The surface covered by this binder lay mostly across the β-strands of an RNA 2',3'-cyclic phosphodiesterase from Planctomycetota and extended onto the neighbouring loops. It was rich in arginine and lysine, with aromatic, aliphatic and proline side chains set among them. The binder was a 65-residue miniprotein that met this surface chiefly through its second and third helices and the loop joining them.

Target sequence: MTIRAFIAIEIGKEIKRKLSEFLSQLKETNADVKWVFPENIHLTLKFIGYIEEETLPGLNKIINDAISCLSPFNISIRNIGAFPNLKKPRIIFVCVQDKGNSLAKIYEKLDKGVEKLGIKRESKKYVGHITLGRIRSQKNISKLINTLKSDTEHFFGLEKVNYISLMQSKLTPTGPIYTRLNSFMLN

Starting binder: MPFFSAEIRELFNEMLAADDFGEFESRYDRLPDVILDDDPNSQEAQEAFDILESIRDERRREFRR

Computed backbone of the complex, before any changes:
Amino acid sequence: MTIRAFIAIEIGKEIKRKLSEFLSQLKETNADVKWVFPENIHLTLKFIGYIEEETLPGLNKIINDAISCLSPFNISIRNIGAFPNLKKPRIIFVCVQDKGNSLAKIYEKLDKGVEKLGIKRESKKYVGHITLGRIRSQKNISKLINTLKSDTEHFFGLEKVNYISLMQSKLTPTGPIYTRLNSFMLN
Amino acid sequence: MPFFSAEIRELFNEMLAADDFGEFESRYDRLPDVILDDDPNSQEAQEAFDILESIRDERRREFRR
């Protein structure tokens, strides 16, 4: 049986609440955006893709090895961005700042480690972001862009990373459903 | 150009098979969800978004007529 898997940091309820309050301002623009449901807000460390269930024990070991030398750390959830940029946005996200570079270190170990499972490495630089929504059309886009530009410097809080999660993604007509398969505690 | 993964190609085909604009929009919204799980800033993702937006614009014009 195959599962669609990714490795992520789950975002706490307080930061999700602050993000939801900010999103309420953006929703008032009536721009045509598919906003991420609060329960789906997360920080991806590494997308894995489709794997057989029999691969999970090996993946669990790789994840444990990737965090084995790391203590809990804080990440700063602040500032708004857009892919590809704020002038012609497609994806609206909140930025993640990590002074200790722990996220990039975990990502690199995961990316290298999954090679042992036959999963091709990406070998790219990790850039942490939390997706908030996808723009579906140009309806009221100028109002949205103006609101985004006036609020790009915004602090949502510190998230203490005590554990990372192995997640399953199930695609449905109304959006993805994410289920935690396992969690891995930092020391 | 776009040597999309099998998953993305399959979803494109399902989207293109829609019989009306409502069905098209429902299917259209699923494909970006696949992209967002992975890397929405990758070259493959940006090319997929370009194609999606072009198709939606064309279908919106077709269904208005």
């Amino acid at each position: 049986m195959t599962i669609r898997a990714f490795i992520a940091i789950e975002i706490g309820k307080e930061i999700k609440r602050k993000l939801s309050e900010f999103l309420s301002q953006l929703k008032e623009t009536n721009a045509d955006v598919k906003w991420v449901f609060p329960e789906n807000i997360h920080l991806t460390l590494k997308f894995i893709g489709y794997i057989e269930e029999e691969t999970l024990p090996g993946l669990n070991k790789i994840i444990n090895d990737a965090i084995s030398c790391l203590s809990p750390f804080n990440i700063s959830i602040r500032n708004i961005g857009a892919f590809p940029n704020l002038k012609k946005p497609r994806i609206i996200f909140v930025c993640v700042q990590d002074k200790g570079n722990s996220l990039a270190k975990i990502y690199e170990k995961l990316d290298k480690g999954v090679e042992k499972l036959g999963i091709k490495r990406e070998s790219k630089k990790y850039v942490g972001h939390i997706t908030l929504g996808r723009i579906r059309s140009q309806k009221n886009i100028s109002k949205l862009i103006n609101t985004l530009k006036s609020d790009t410097e915004h602090f949502f809080g510190l998230e203490k990373v005590n554990y990372i999660s192995l997640m399953q993604s199930k695609l449905t007509p109304t959006g993805p459903i994410y289920t935690r398969l396992n969690s891995f505690m930092l020391n | 150009m776009p040597f999309f993964s099998a998953e993305i190609r399959e979803l494109f085909n399902e989207m293109l098979a829609a019989d009306d604009f409502g069905e098209f929009e429902s299917r259209y919204d699923r494909l970006p969800d696949v992209i967002l799980d992975d890397d929405p800033n990758s070259q493959e993702a940006q090319e997929a978004f370009d194609i999606l937006e072009s198709i939606r614009d064309e279908r919106r014009r077709e269904f208005r007529r």

All structures and all gains or losses in binding described here were computed, and none was checked by experiment. Each round introduced mutations into the binder and compared the result with the reference, the best design up to that point.

Round 1 combined D29S+D39G. In the binder, Asp29 of helix 2 lay against the target's Lys34 and formed salt bridges with its Arg134 and Arg136, while Asp39 in the loop paired with its Lys124. The mutations were predicted to impair binding, and the variant could not be placed reliably on the target. Removing carboxylates that faced positive charges was a plausible cause, although glycine may also have loosened the loop.

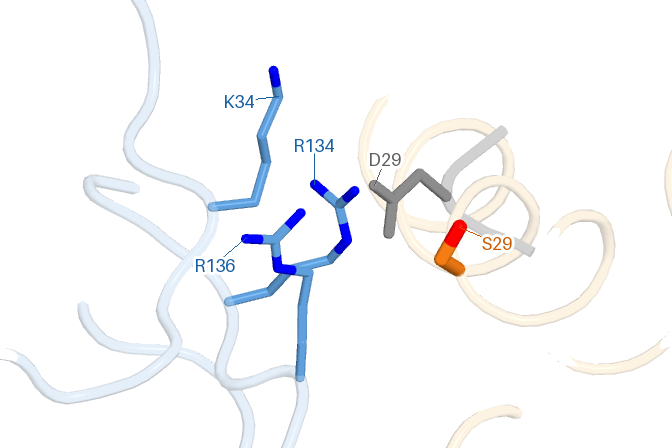
The D29S site beside target Lys34, Arg134 and Arg136, with the old side chain in gray, the new one in orange and target residues in blue. Dashes in these pictures mark polar contacts in a single prediction; the text follows the consensus of the predictions, so the two can differ.

Round 2 tested D38M+E53Q. The binder's loop residue Asp38 touched the target's Phe47, close to the like charge of its Glu122, and Glu53 in binder helix 3 was paired with target Arg90. Predicted affinity decreased, and the binding mode was uncertain. Glutamine kept the size of glutamate without its charge, which may have mattered, but the effects of the two mutations could not be separated.

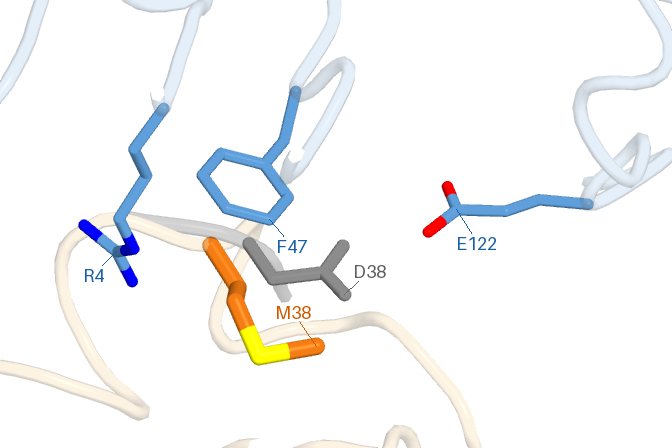
D38M with target Arg4, Phe47 and Glu122.

Round 3 made the single mutation R30I in helix 2, where the arginine rested on the target's Pro173. This was predicted to improve binding greatly, and the variant became the reference. Ile30 lay against target Leu171, Thr172 and Pro173. The binder's Asp29 also reached that proline, while giving up its salt bridges. A branched hydrocarbon probably suited this largely nonpolar patch better than arginine, and removing a positive charge near a basic surface may have helped too.

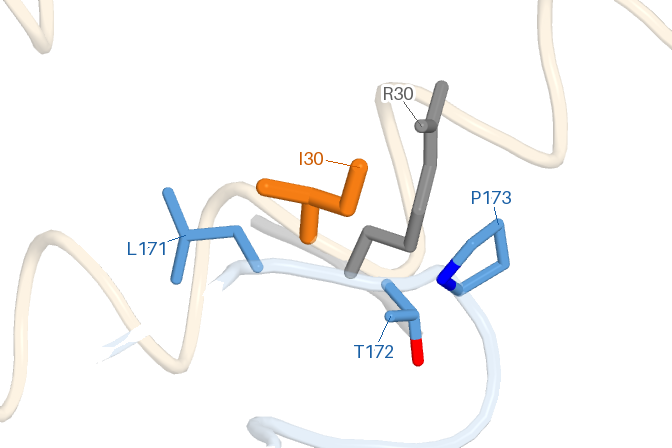
R30I with target Leu171, Thr172 and Pro173.

In round 4, F49W enlarged a helix 3 ring that leaned on the target's Arg90. The mutation was predicted to be severely damaging. Trp49 nevertheless touched both Arg90 and Ile91 of the target, and the binder's Asp29 regained its salt bridges as it left target Pro173. These contacts did not explain the loss, which showed only that the larger ring was unfavourable in this particular background.

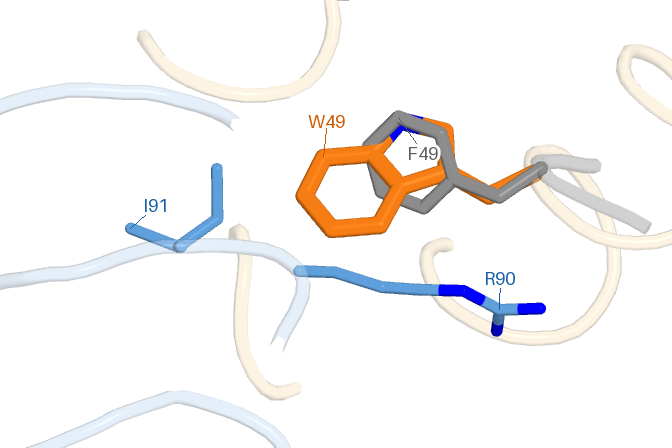
F49W with target Arg90 and Ile91.

Round 5 introduced P40A into the binder's loop, where the proline sat against target Phe83. Predicted affinity fell sharply, and no dependable model of the complex emerged. Proline both restricts the backbone and offers a small ring to aromatic neighbours, so alanine may have left the loop less well shaped for this surface.

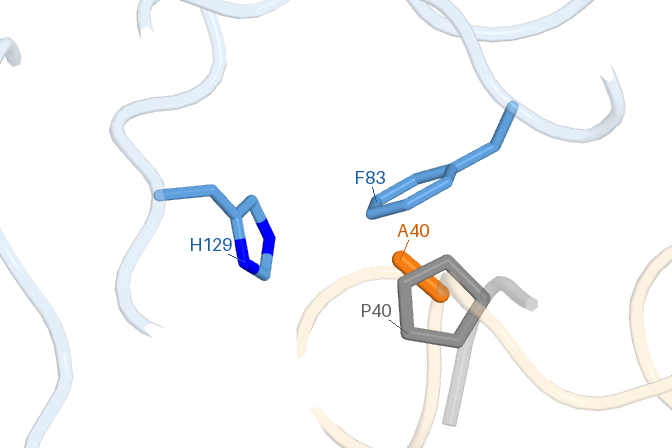
P40A with target Phe83 and His129.

Round 6 examined Q46M in helix 3. The glutamine touched the target's Pro84 and was hydrogen-bonded to its Arg90. The mutation was predicted to impair binding. Met46 spread over target Phe83, Pro84 and Arg90 but could not keep the hydrogen bond, and the binder's Asp29 left target Pro173. In this setting, the extra nonpolar contact apparently did not repay what was lost.

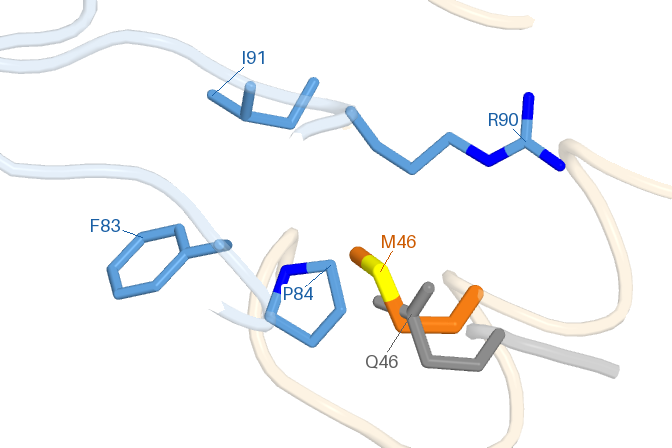
Q46M with target Phe83, Pro84, Arg90 and Ile91.

Round 7 joined Q46M+F49W, replacing the glutamine that met target Pro84 and Arg90 and the phenylalanine that also lay on Arg90. A large decrease in affinity was predicted, with no trustworthy pose. Each mutation had been unfavourable alone in this reference, and neither appeared to compensate for the other.

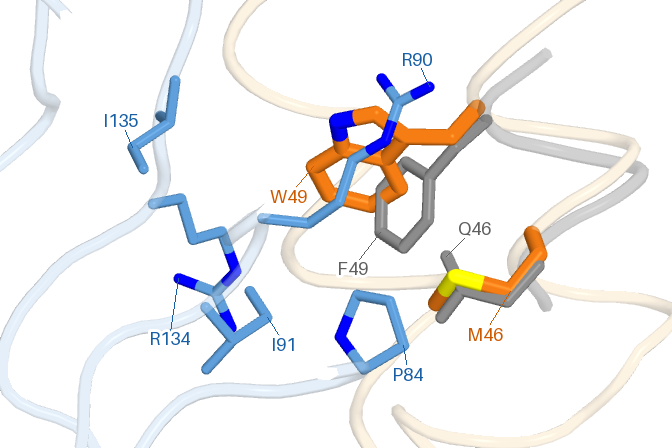
Q46M+F49W with target Pro84, Arg90, Ile91, Arg134 and Ile135.

Round 8 applied E7A+S26D+F49Y+E53Y across all three helices. The binder's Glu7 paired with target Arg4 and touched target Tyr50, while its Ser26 only grazed target Pro173. Its Phe49 and Glu53 met target Arg90, by packing and a salt bridge respectively. The set was predicted to be highly damaging, and the position of the binder became uncertain. Lost charge pairs or crowding by the tyrosines could have contributed, but no single mutation could be blamed.

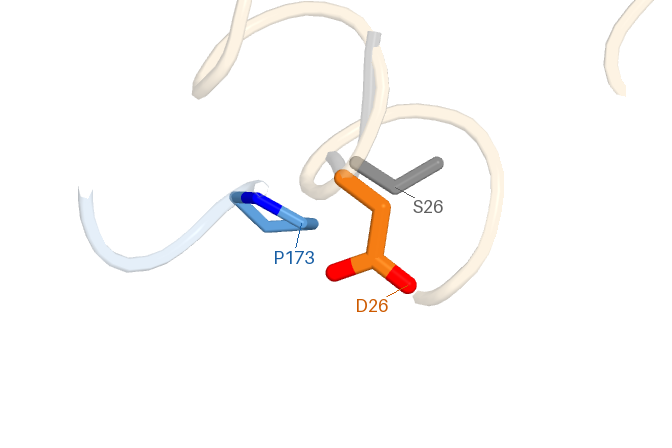
S26D near target Pro173, with the variant superimposed on the pose of the reference.

Round 9 tested D38Q+E53L. The binder's Asp38 was by then only in glancing contact with target Glu122 and Lys124, and its Glu53 still paired with target Arg90. Predicted affinity increased, and both mutations entered the reference. Gln38 settled on the target's Phe47, while Leu53 lay against its Arg90, Ile135, Arg136 and Ser137. Leucine may have made up for the salt bridge by covering the hydrocarbon parts of these residues, and a neutral amide would avoid repulsion from target Glu122. Round 2 had removed the same charges with the opposite result, so the choice of replacement seemed to matter.

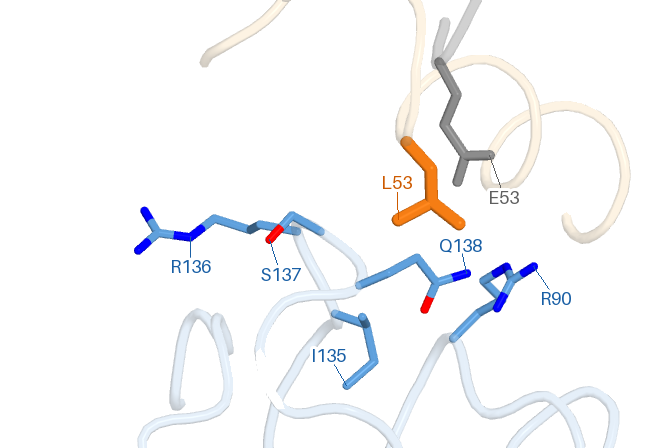
E53L with target Arg90, Ile135, Arg136, Ser137 and Gln138.

Round 10 paired L36T+P40A. Leu36 in binder helix 2 packed against target Ile91 and Thr131, and the binder's Pro40 against target Phe83 and His129. The pair was predicted to impair binding. Thr36 formed a hydrogen bond with the target's Arg134, and Ala40 kept only the Phe83 contact. The binder's Asp37 also lost its hydrogen bonds to target Ser169 and Tyr178. Given round 5, loss of the proline was the likelier cause, though it was not isolated here.

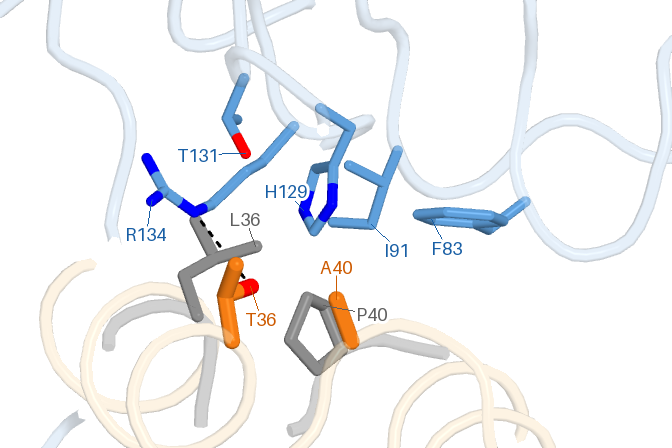
L36T+P40A with target Phe83, Ile91, His129, Thr131 and Arg134.

Round 11 combined P32T+F49W. Pro32 in binder helix 2 rested on target Arg134, and the binder's Phe49 on target Arg90 and Ile91. The combination was predicted to be advantageous and became the reference. Thr32 added a hydrogen bond to target Arg134, which proline could not offer, and Trp49 kept the partners of the phenylalanine. The binder's Glu25 and Asp29 gained salt bridges to target Arg136 and Arg134, respectively. Since tryptophan had been damaging in rounds 4 and 7, its effect probably depended on context, perhaps on Thr32 or the nearby Leu53 of the binder.

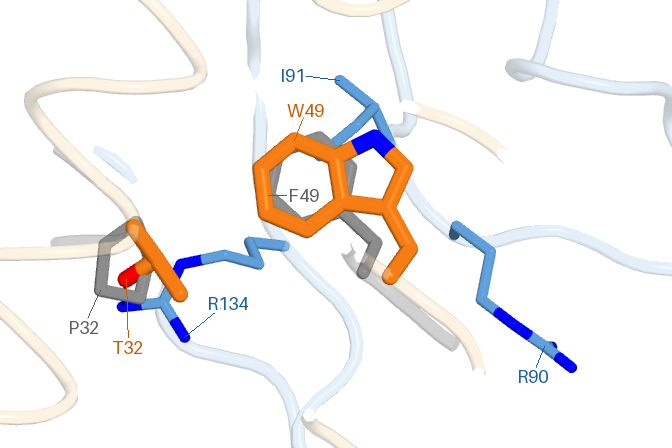
P32T+F49W with target Arg90, Ile91 and Arg134.

Round 12 introduced D29M+L36A+Q38E+N41S. The binder's Asp29 paired with target Arg134 and Arg136, and its Leu36 lay on target Ile91 and Thr131. In the binder's loop, Gln38 brushed target Glu122 and Lys124, and Asn41 touched target Phe83. Predicted affinity dropped steeply, and the complex could not be modelled with confidence. The set removed a paired charge, shortened packing side chains and returned an acid to the vicinity of target Glu122, any of which might have been costly.

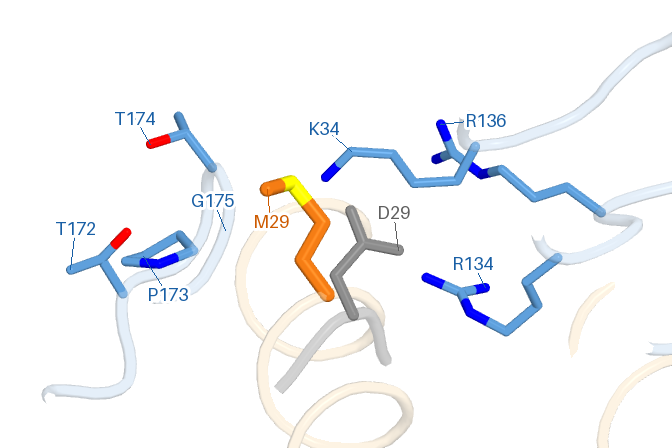
D29M, superimposed on the pose of the reference, with target Lys34, Arg134, Arg136 and Thr172 to Gly175.

Round 13 tested Y28F+D33Q+L36T+Q46M. In binder helix 2, Tyr28 made marginal contact with target Arg134, as did Asp33 with target Leu171, Gly175 and Pro176. The binder's Leu36 lay on target Ile91 and Thr131, and its Gln46 on target Pro84. The set was predicted to improve binding and was carried forward whole.

The new Phe28 lay against target Arg136, and Gln33 reached target Arg134 and hydrogen-bonded to target Tyr178. Thr36 stayed on the target's Ile91, and Met46 covered its Pro84 and Arg90. Fuller use of the marginal positions may have helped, though no mutation could be credited alone. The binder's Gln46 had already lost its hydrogen bond in round 9, so methionine may have cost less than in round 6.

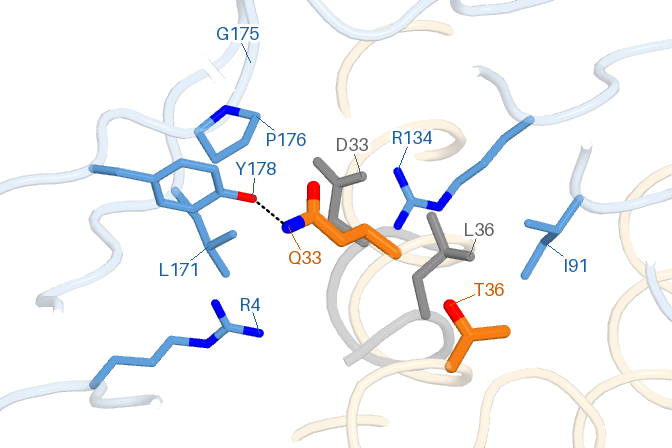
D33Q+L36T with target Arg4, Ile91, Arg134, Leu171, Gly175, Pro176 and Tyr178.

Round 14 made V34Y+R56E. Val34 in binder helix 2 lightly touched target Arg4 and Leu171. Arg56 in binder helix 3 formed a salt bridge with the target's Asp32 and, despite the like charge, lay against its Arg136 and hydrogen-bonded to that residue's backbone. The pair was predicted to impair binding severely. The binder shifted, with Tyr34 on target Phe47 and Glu56 paired with target Arg134, and its Ser26 left target Pro173. The bulky ring, the charge reversal or both probably displaced it, and the new salt bridges were evidently not enough to compensate.

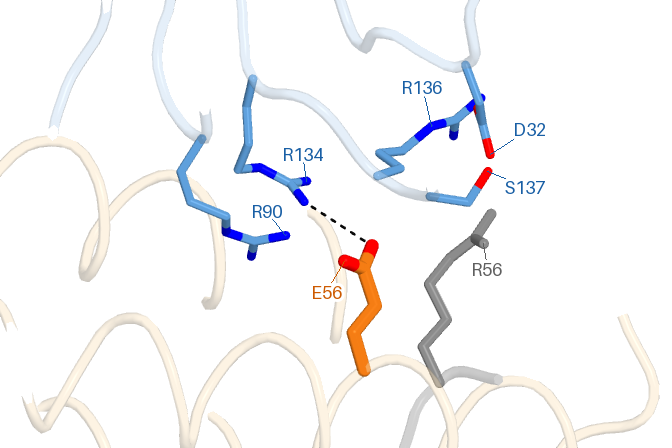
R56E with target Asp32, Arg90, Arg134, Arg136 and Ser137.

Round 15 exchanged aromatic rings with F28W+W49Y. The binder's Phe28 lay on target Arg136, while its Trp49 touched target Arg90, Ile91 and Arg134 and hydrogen-bonded to the backbone of target Ile135. The pair was predicted to be tolerated, with affinity essentially unchanged, and the reference was retained. Trp28 stayed on target Arg136, and Tyr49 kept both the Arg90 contact and the backbone hydrogen bond. Preserving these interactions probably explained the even result, although opposing effects could have cancelled.

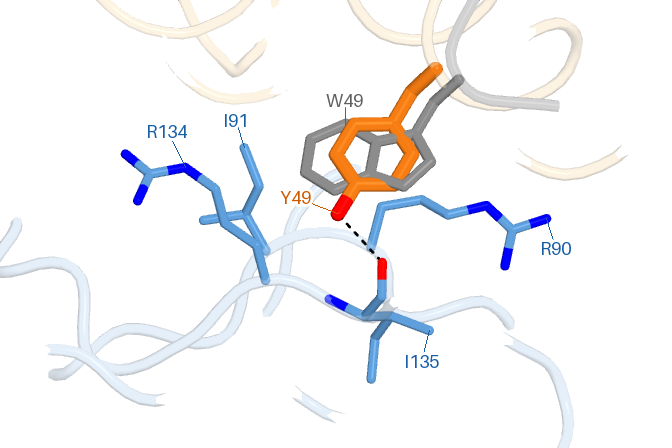
W49Y with target Arg90, Ile91, Arg134 and Ile135.

The best design was therefore that of round 13, carrying Y28F+R30I+P32T+D33Q+L36T+D38Q+Q46M+F49W+E53L. Its interface was modelled with confidence, and its predicted affinity was far higher than that of the starting binder.

Final binder: MPFFSAEIRELFNEMLAADDFGEFESRFDILTQVITDQDPNSQEAMEAWDILLSIRDERRREFRR

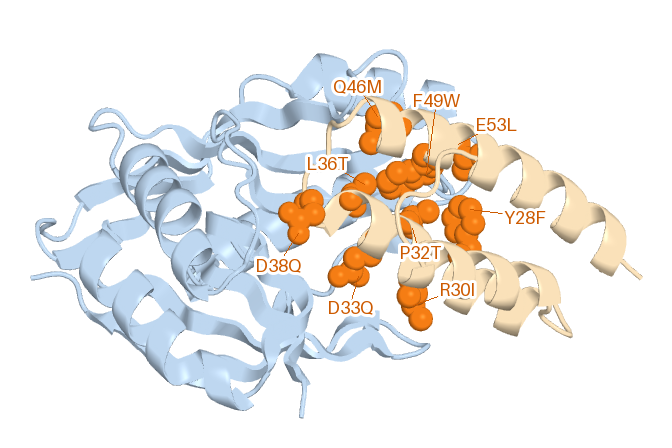
The final complex, with the target in pale blue, the binder in pale orange and side chains that differ from the start as orange spheres.

Overall, the predictions favoured a binder that met the target's basic residues with both charge and packing. Binder acids supplied the charge, with Glu25 and Asp29 facing target Arg136, Asp37 facing Arg4, Asp39 facing Lys124, and Asp50 facing Lys88 and Arg90. Packing around target Arg90 and Arg136 came from aromatic rings at binder positions 28 and 49, leucine at 53 and methionine at 46. A ring at 49 able to hydrogen-bond to the target backbone suited the later designs. Isoleucine at 30 gave the only predicted gain traceable to one mutation, although its contacts, like those of Thr32, had faded in the final model. Neutral polar side chains at binder positions 32, 33, 36 and 38 were favoured as parts of combinations.

The predictions also favoured keeping the binder's Pro40 against target Phe83 and His129, and its Arg56 beside target Asp32. They argued against replacing that proline with alanine and, less directly, against removing the acid at 29 or combining a bulky residue at 34 with an acid at 56. Tryptophan at 49 and methionine at 46 were damaging as lone mutations in an early reference and were favoured only together with other changes.